# A nanobody against the helices and strand of an addiction module toxin

The surface this nanobody covers is made of a short strand and two helical stretches, one rich in lysine and the other in acidic residues. It belongs to the target, a bacterial addiction module toxin.

Target sequence: MYQVKFTSAFKKSYKRIKKRGLEMALLDEVIEKLRLGQTLEEKYRDHELKGNFVGFRECHIKPDWLLIYLIEDDILTLTLADTGSHADLFKM

Starting nanobody: EVQLQASGGGLVQAGGSLRLSCAASGRTVSLRPFAWFRQAPGKEREFVTAINYDGDSTSYTDSVKGRFTISRDNAKNTVYLEMNSLKPEDTAVYYCATSRNVGDFDSVDEADYYYWGQGTQVTVSS

In silico complex, binder last:
């Protein structure tokens, strides 16, 4: 079981995604799986991020709905860093 | 599915104290904000206090500041409202409520809360 933290960026992105009418129960389900330390199924395409996001992971709630998160096993903490579409998260 | 059960209400004399409990069940209740609202006879339901998922953020309506304390115990999935120095104007049905999804914050706005308990009556006699 991990202690969960939500970043300010995640909270802002969460509100934006919710206003779009996306099915928030899908995100809730993935968060609970991660909190319990469960391995995500292959459909979520969970993987490590590179570059400036070293240590962070990305999974796909849906093909264009991402969750960026960090697990710190030494302090048993799951940080939910951001969420949204590819355009939302990586827009230049 | 989230279910909330408020309890601890009763009759108390002015100046007295009560502790309300809100027992929560369902998935992810430990990751949700909770609030207490109250509705006095003939009045609209009003915000009383709220607490964020981890307890680090709390807010109170002005009329209860310094007298009421919200807290939560995530091991028991229970939220508490300690009410001290009670006044007749605190007489109301008290409702606990929580958000529809995880990731929401504590809020003063009734519209941000989706799941509601039945309420518990608090009556403060003069």
């Amino acid at each position: 079981m991990y202690q969960v933290k939500f970043t300010s960026a995640f909270k802002k992105s969460y509100k934006r995604i919710k206003k779009r009418g996306l099915e928030m129960a899908l995100l809730d389900e993935v968060i609970e799986k991660l909190r319990l330390g469960q391995t995500l199924e292959e459909k979520y395409r969970d993987h490590e991020l590179k570059g400036n996001f070293v240590g962070f992971r990305e999974c796909h709630i849906k093909p264009d709905w991402l969750l960026i998160y960090l697990i710190e096993d030494d302090i048993l903490t799951l940080t939910l860093a951001d969420t949204g579409s590819h355009a939302d998260l990586f827009k230049m | 599915e989230v279910q909330l059960q408020a309890s601890g209400g009763g009759l108390v004399q002015a100046g007295g104290s009560l502790r309300l409990s809100c027992a929560a069940s369902g998935r992810t209740v430990s990751l949700r904000p909770f609030a207490w609202f109250r509705q006095a006879p003939g009045k609209e339901r009003e915000f009383v206090t709220a607490i964020n998922y981890d307890g680090d953020s709390t807010s109170y309506t002005d009329s209860v500041k310094g007298r009421f304390t919200i807290s939560r115990d995530n091991a028991k999935n229970t939220v508490y409202l300690e009410m001290n120095s009670l006044k007749p104007e605190d007489t109301a049905v008290y409702y606990c409520a929580t958000s529809r999804n995880v990731g929401d914050f504590d809020s003063v706005d009734e519209a941000d809360y989706y799941y509601w308990g039945q309420g518990t009556q608090v009556t403060v006699s003069s």

All structures here are computed, so every effect on binding is a prediction, not a measurement. Numbering runs sequentially along each chain and follows no antibody scheme. Each variant mutates the incumbent, the best nanobody so far, whose binding loops are CDR1, CDR2 and CDR3.

## CDR3 and its neighbour CDR2

Problem: The starting design has no reliable placement on the target, so its contacts are unknown. Is a variant with asparagine 101 to isoleucine and phenylalanine 105 to tryptophan, both in CDR3, predicted to bind more strongly?

Solution: No, it is predicted to bind more weakly. Its placement is also uncertain, so contacts cannot explain the result.

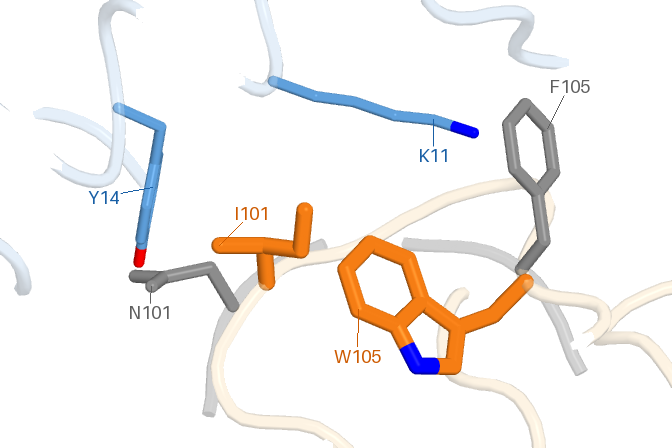
Asparagine 101 to isoleucine and phenylalanine 105 to tryptophan, with the old binder laid onto the new pose: old side chains gray, new ones orange, and target Lys11 and Tyr14 blue. Each close-up shows one of several predicted models, with close polar atoms joined by dashes; the text goes by what most predictions agree on, which may be fewer bonds.

Problem: True or false: phenylalanine 105 to tryptophan alone would cost the starting design some predicted binding.

Solution: True, modelled binding drops. The larger ring is not enough by itself to settle the nanobody on the target.

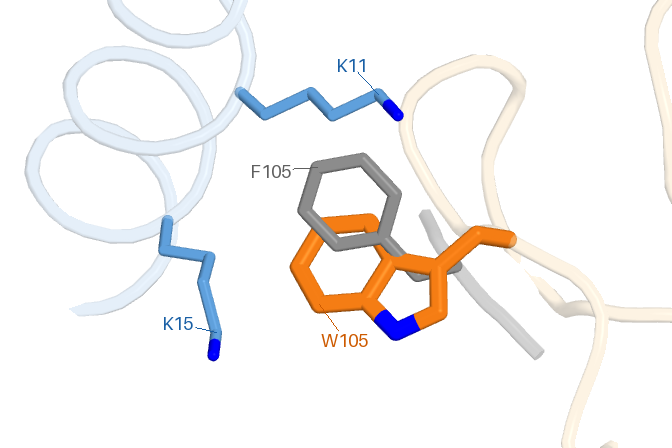
Phenylalanine 105 to tryptophan, with target Lys11 and Lys15.

Problem: A variant combines tyrosine 53 to arginine in CDR2 with asparagine 101 to isoleucine and phenylalanine 105 to methionine. Is it a predicted improvement over the incumbent?

Solution: No, it is a computed step backward. Two aromatic rings give way to flexible chains, but without a dependable pose no cause can be assigned.

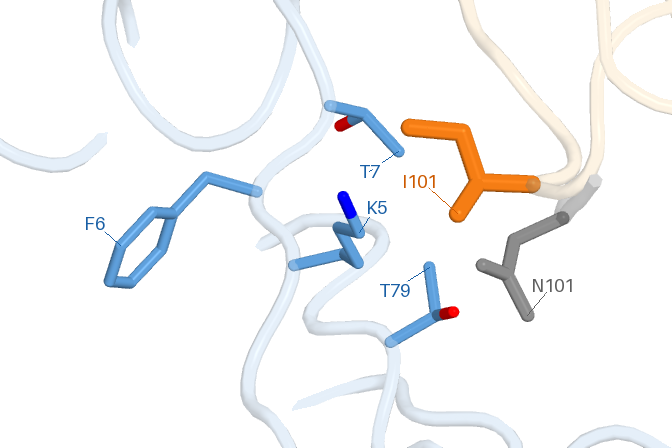
Asparagine 101 to isoleucine, old binder laid onto the new pose, with target Lys5, Phe6, Thr7 and Thr79.

Problem: What does asparagine 101 to isoleucine alone do to predicted affinity?

Solution: It lowers predicted affinity, and the placement stays unresolved. The polar amide may offer something that a branched hydrocarbon cannot.

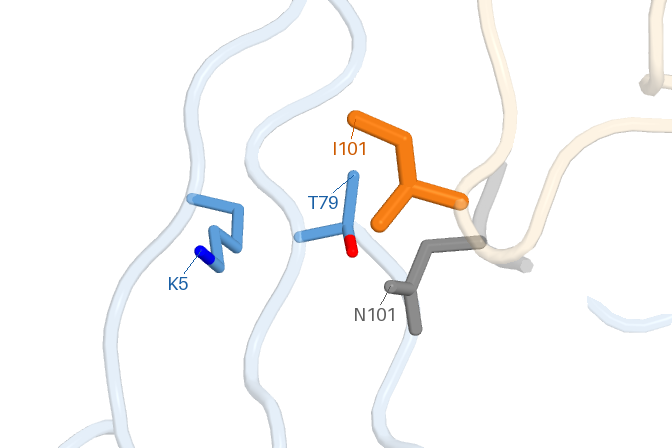
Asparagine 101 to isoleucine, old binder laid onto the new pose, with target Lys5 and Thr79.

Problem: Is a CDR3 variant with valine 102 to serine, glycine 103 to serine and phenylalanine 105 to proline expected to bind more strongly?

Solution: No, weaker binding is expected. The loop loses nonpolar surface and backbone freedom, either of which might matter, though there are no trustworthy contacts to judge by.

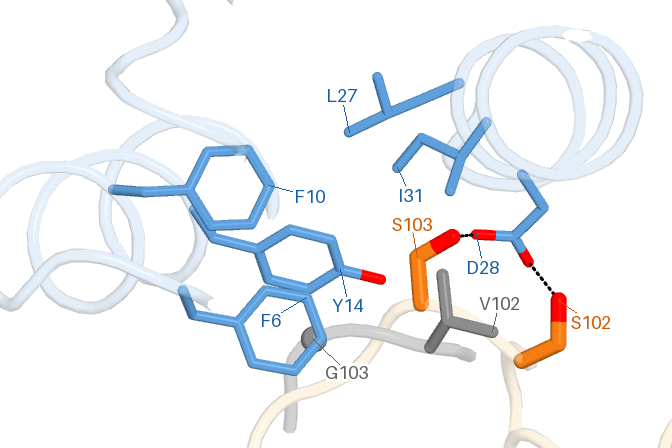
Valine 102 and glycine 103 to serine, with target Phe6, Phe10, Tyr14 and Asp28.

Problem: True or false: valine 102 to threonine with phenylalanine 105 to tyrosine would cost some predicted binding.

Solution: True, the model loses binding. Both positions gain a hydroxyl while roughly keeping their shape, but the uncertain pose leaves the loss unexplained.

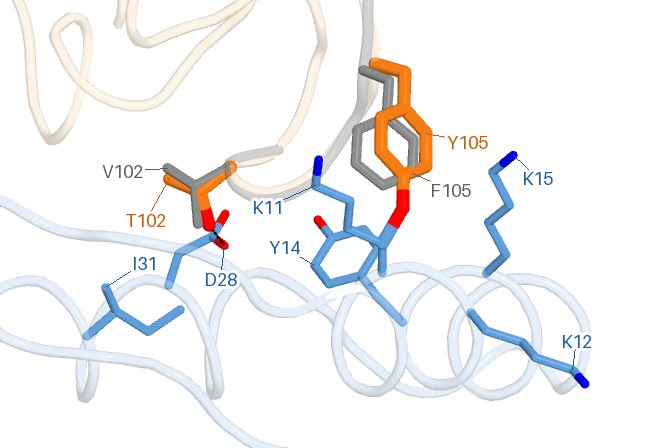
Valine 102 to threonine and phenylalanine 105 to tyrosine, with target Lys11, Tyr14, Lys15 and Asp28.

## Across the three binding loops

Problem: Is arginine 27 to proline, in CDR1, a predicted improvement over the incumbent?

Solution: No, predicted binding slips, and the starting design remains the incumbent. Proline removes a charge and constrains the backbone, but no settled pose shows whether either is responsible.

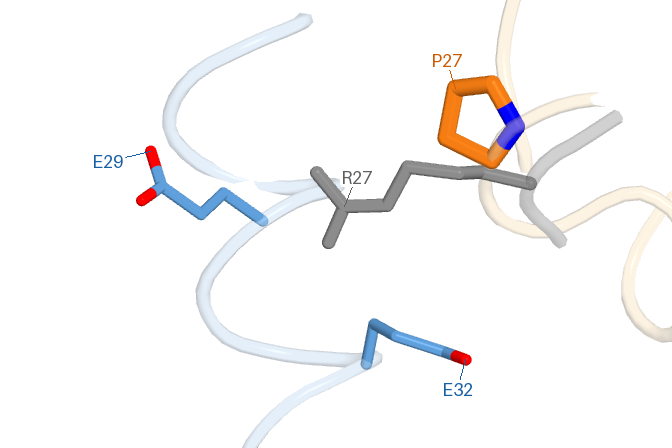
Arginine 27 to proline, with target Glu29 and Glu32.

Problem: What does asparagine 52 to serine in CDR2, together with phenylalanine 105 to tryptophan, do to predicted affinity?

Solution: It raises predicted affinity, and both mutations are carried forward. The nanobody now has a credible pose, with its Trp105 lying against target Phe6, Phe10, Lys11 and Tyr14. A broad indole plausibly suits these rings and the lysine's hydrocarbon stem. Binder Ser52 makes no lasting contact, yet tryptophan fares worse without it, so the serine may help indirectly, perhaps through loop shape.

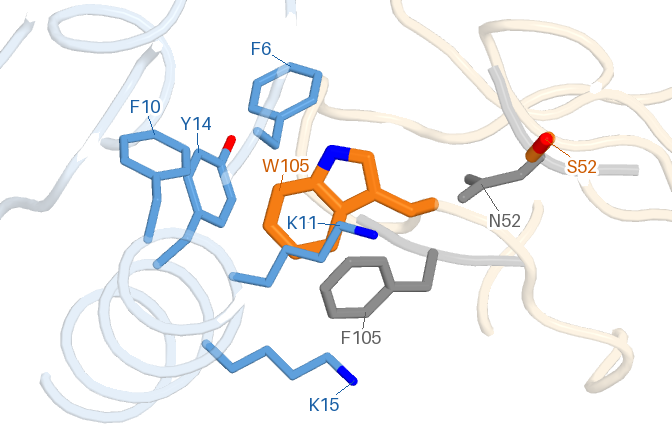
Asparagine 52 to serine and phenylalanine 105 to tryptophan, with target Phe6, Phe10, Lys11, Tyr14 and Lys15.

Problem: Binder Asn101 now hydrogen-bonds to target Asp28, while Ala111 in CDR3 has no stable contact. Is a variant with asparagine 101 to isoleucine and alanine 111 to serine predicted to bind more strongly?

Solution: No, it is predicted to bind far more weakly, and its placement becomes unreliable. Isoleucine's side chain cannot hydrogen-bond, a likely cause, although the serine may contribute.

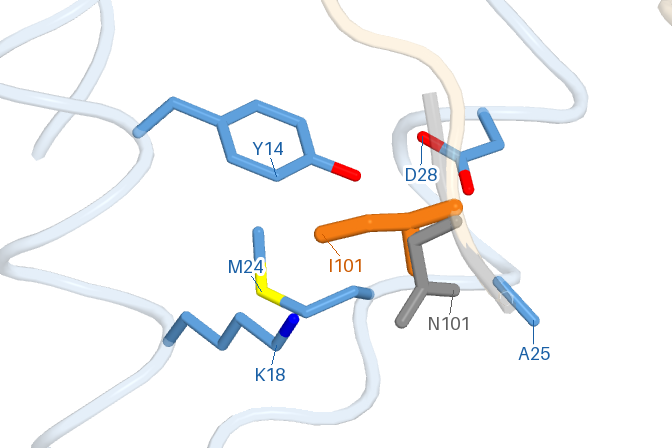
Asparagine 101 to isoleucine, laid onto the earlier pose, with target Tyr14, Lys18, Met24 and Asp28.

Problem: Consider proline 33 to arginine in CDR1, aspartate 56 to tyrosine in CDR2 and serine 107 to threonine in CDR3. None of the old residues consistently touches the target. True or false: these mutations would cost some predicted binding.

Solution: False; modelled binding increases, and all three join the incumbent. Binder Tyr56 only grazes target Gln3, and the other two find no steady partner. Elsewhere, binder Asn101 switches its hydrogen bond from target Asp28 to Lys18, and binder Thr28 leaves target Glu32. The gain may reflect a shift in seating, but no single mutation can take the credit.

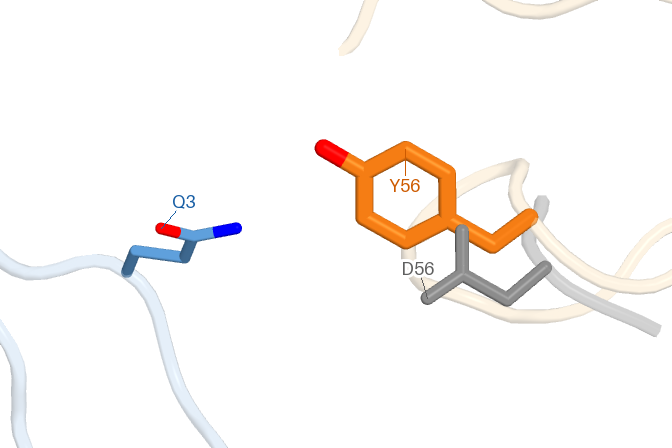
Aspartate 56 to tyrosine, with target Gln3.

## The charged helices

Problem: Binder Arg27 forms a salt bridge with target Glu29, binder Thr28 rests on target Asp28, and binder Asp104 pairs with target Lys18. Is a variant with arginine 27 to phenylalanine, threonine 28 to serine and aspartate 104 to glutamate a predicted improvement?

Solution: No, it is a large computed step backward, with no dependable pose. Phenylalanine cannot form a salt bridge, serine offers less packing surface, and glutamate moves the charge outward. Any of these could be to blame.

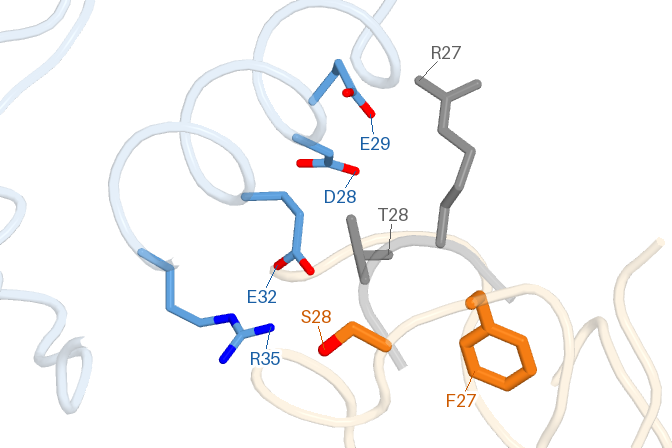
Arginine 27 to phenylalanine and threonine 28 to serine, laid onto the earlier pose, with target Asp28, Glu29, Glu32 and Arg35.

Problem: Binder Tyr56 brushes target Gln3, and the backbone of binder Gly103 hydrogen-bonds to target Tyr14. What do tyrosine 56 to lysine and glycine 103 to aspartate do to predicted affinity?

Solution: They lower it sharply in the model, and the pose becomes uncertain. A side chain at 103 may disturb the backbone's close approach, though the lysine's effect cannot be separated out.

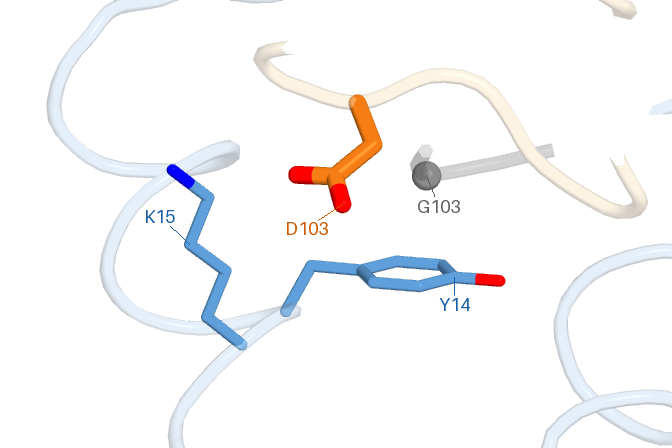
Glycine 103 to aspartate, laid onto the earlier pose, with target Tyr14 and Lys15.

Problem: With binder Asn101 now hydrogen-bonded to target Lys18, is the lone mutation asparagine 101 to isoleucine predicted to strengthen binding?

Solution: No, predicted binding is far weaker, and no reliable placement remains. This isolates position 101, where the amide oxygen probably accepts a hydrogen bond that isoleucine cannot.

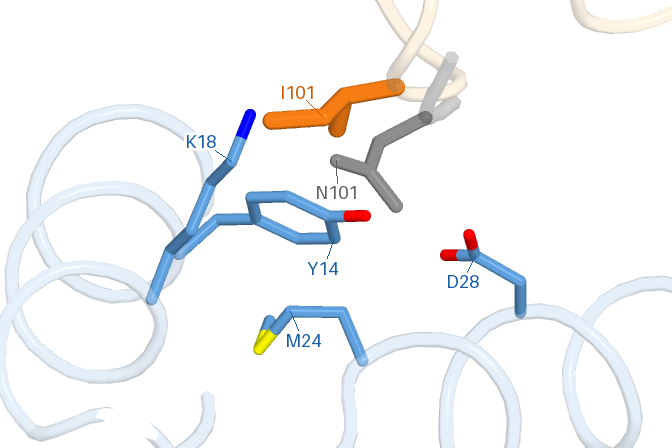
Asparagine 101 to isoleucine, laid onto the earlier pose, with target Tyr14, Lys18, Met24 and Asp28.

Problem: Binder Arg27 both lies against target Glu29 and pairs with its charge. True or false: arginine 27 to serine would cost some predicted binding.

Solution: True, much of the modelled binding is lost, along with a clear pose. Short, neutral serine presumably cannot replace either the reach or the charge of arginine.

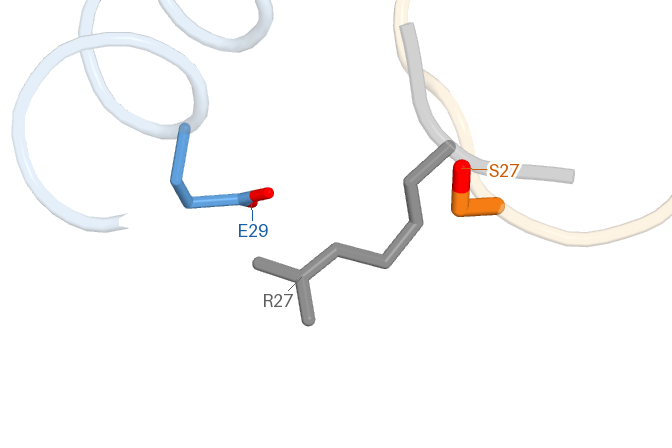
Arginine 27 to serine, laid onto the earlier pose, with target Glu29.

## The target strand and the CDR3 loop

Problem: Binder Tyr53 sits against target Val4 and Phe6 and hydrogen-bonds to the Val4 backbone, while binder Asn101 bonds to target Lys18. Is tyrosine 53 to methionine with asparagine 101 to arginine a predicted improvement?

Solution: No, it is a major predicted setback, and the placement is doubtful. Methionine gives up the ring and its hydrogen-bond donor, while arginine may be repelled by target Lys18. Either could account for the loss.

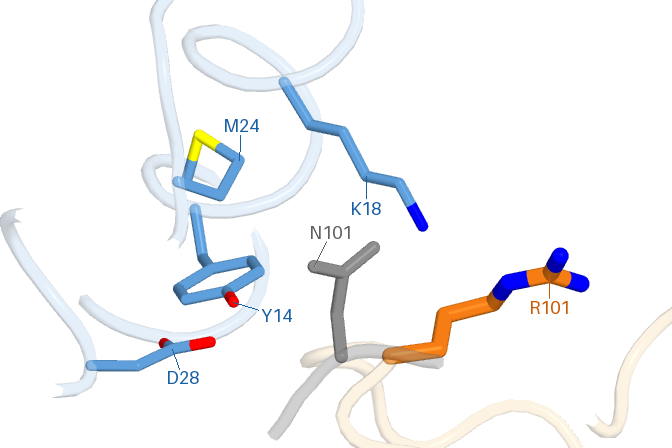
Asparagine 101 to arginine, laid onto the earlier pose, with target Tyr14, Lys18, Met24 and Asp28.

Problem: Binder Ser99, near the start of CDR3, has no persistent target contact. What does serine 99 to proline do to predicted affinity?

Solution: It raises predicted affinity greatly and is carried forward. Pro99 has no steady target partner either, but binder Leu31 now meets target Ile31, and binder Asn101 nestles against target Tyr14 and Met24. Proline restricts the backbone and may hold CDR3 in a shape that fits more closely.

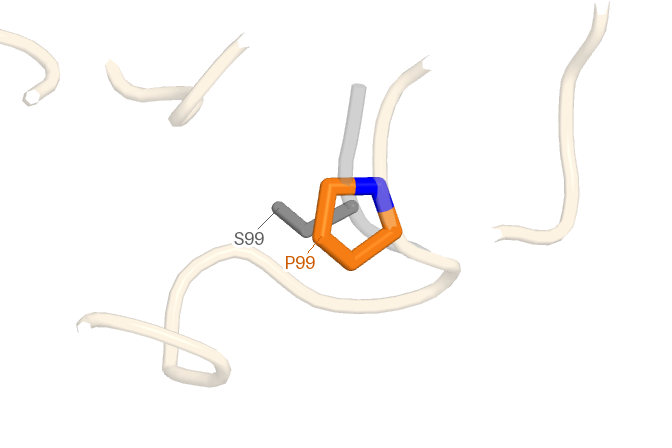
Serine 99 to proline, with no target residue near enough to be drawn.

Problem: Binder Tyr53 still engages target Val4 and Phe6, and the backbone of binder Gly103 still bonds to target Tyr14. Is a variant with tyrosine 53 to phenylalanine and glycine 103 to phenylalanine expected to bind more strongly?

Solution: No, far weaker binding is expected, with no settled pose. Position 53 loses the hydroxyl that can bond to the strand, and a ring at 103 may crowd the helix. Their shares of the loss are unknown.

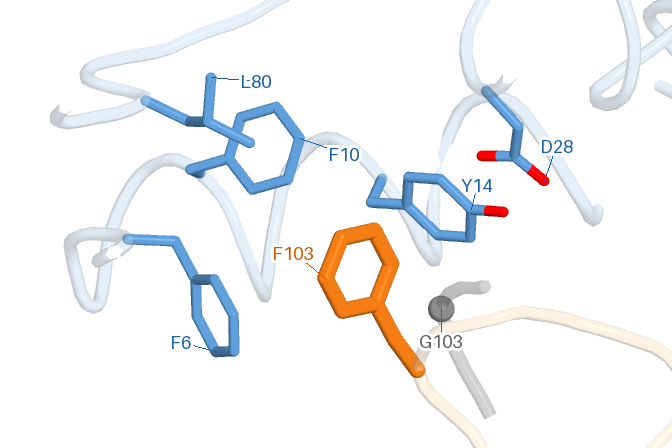
Glycine 103 to phenylalanine, with target Phe6, Phe10, Tyr14 and Asp28.

Problem: Binder Arg27 pairs with target Glu29, and binder Tyr53 covers target Val4 and Phe6. True or false: arginine 27 to lysine with tyrosine 53 to tryptophan would cost some predicted binding.

Solution: False; modelled binding is about the same, and the incumbent stays. Binder Lys27 keeps the packing and salt bridge with target Glu29. Binder Trp53 no longer packs against target Val4, but still bonds to its backbone and touches target Phe6. Both replacements seem to preserve the useful chemistry: a long cation, and a ring bearing a hydrogen-bond donor.

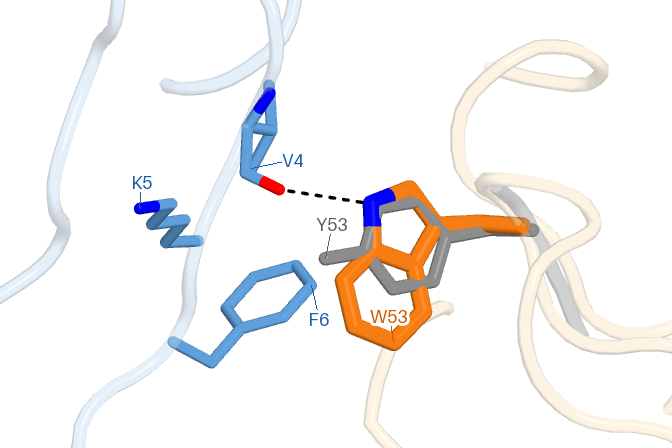
Tyrosine 53 to tryptophan, with target Val4, Lys5 and Phe6.

## The whole interface

The best design carries proline 33 to arginine, asparagine 52 to serine, aspartate 56 to tyrosine, serine 99 to proline, phenylalanine 105 to tryptophan and serine 107 to threonine. It is predicted to bind far better than the start, through a confidently modelled interface.

Final nanobody: EVQLQASGGGLVQAGGSLRLSCAASGRTVSLRRFAWFRQAPGKEREFVTAISYDGYSTSYTDSVKGRFTISRDNAKNTVYLEMNSLKPEDTAVYYCATPRNVGDWDTVDEADYYYWGQGTQVTVSS

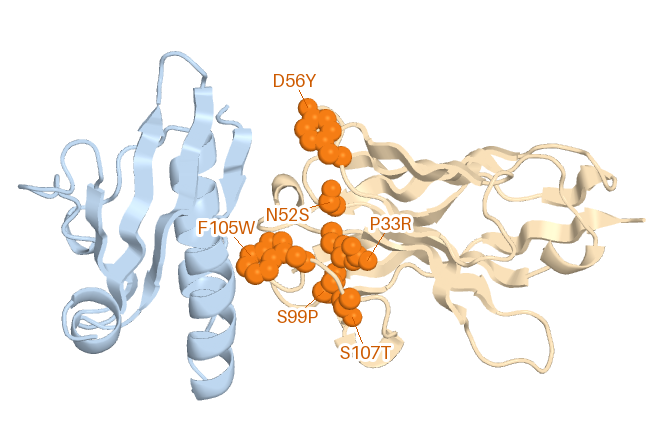
The final complex, with the target pale blue, the binder pale orange and side chains that differ from the start as orange spheres.

In CDR3, the predictions favor tryptophan at 105, against target Phe6, Phe10, Lys11, Tyr14 and Lys15, when serine accompanies it at binder position 52. They also favor asparagine at 101, bonding to target Lys18, and proline at 99, which appears to help indirectly. Binder Val102 contacts target Phe6 and Asp28, binder Gly103 bonds to target Tyr14, and binder Asp104 pairs with target Lys18. These three look worth keeping, although none is mutated alone.

Along the acidic helix, the predictions favor a long positive side chain at binder position 27, facing target Glu29. Nearby, binder Thr28 rests on target Asp28, and binder Leu31 lies among target Val4, Ile31, Glu32 and Arg35. At the strand, they favor an aromatic hydrogen-bond donor, tyrosine or tryptophan, at binder position 53.

The clearest things to avoid are isoleucine at 101 and loss of the positive charge at 27. On the weaker evidence of combined mutations, the predictions also disfavor arginine at 101, replacing glycine at 103, and giving up the ring or its donor at 53.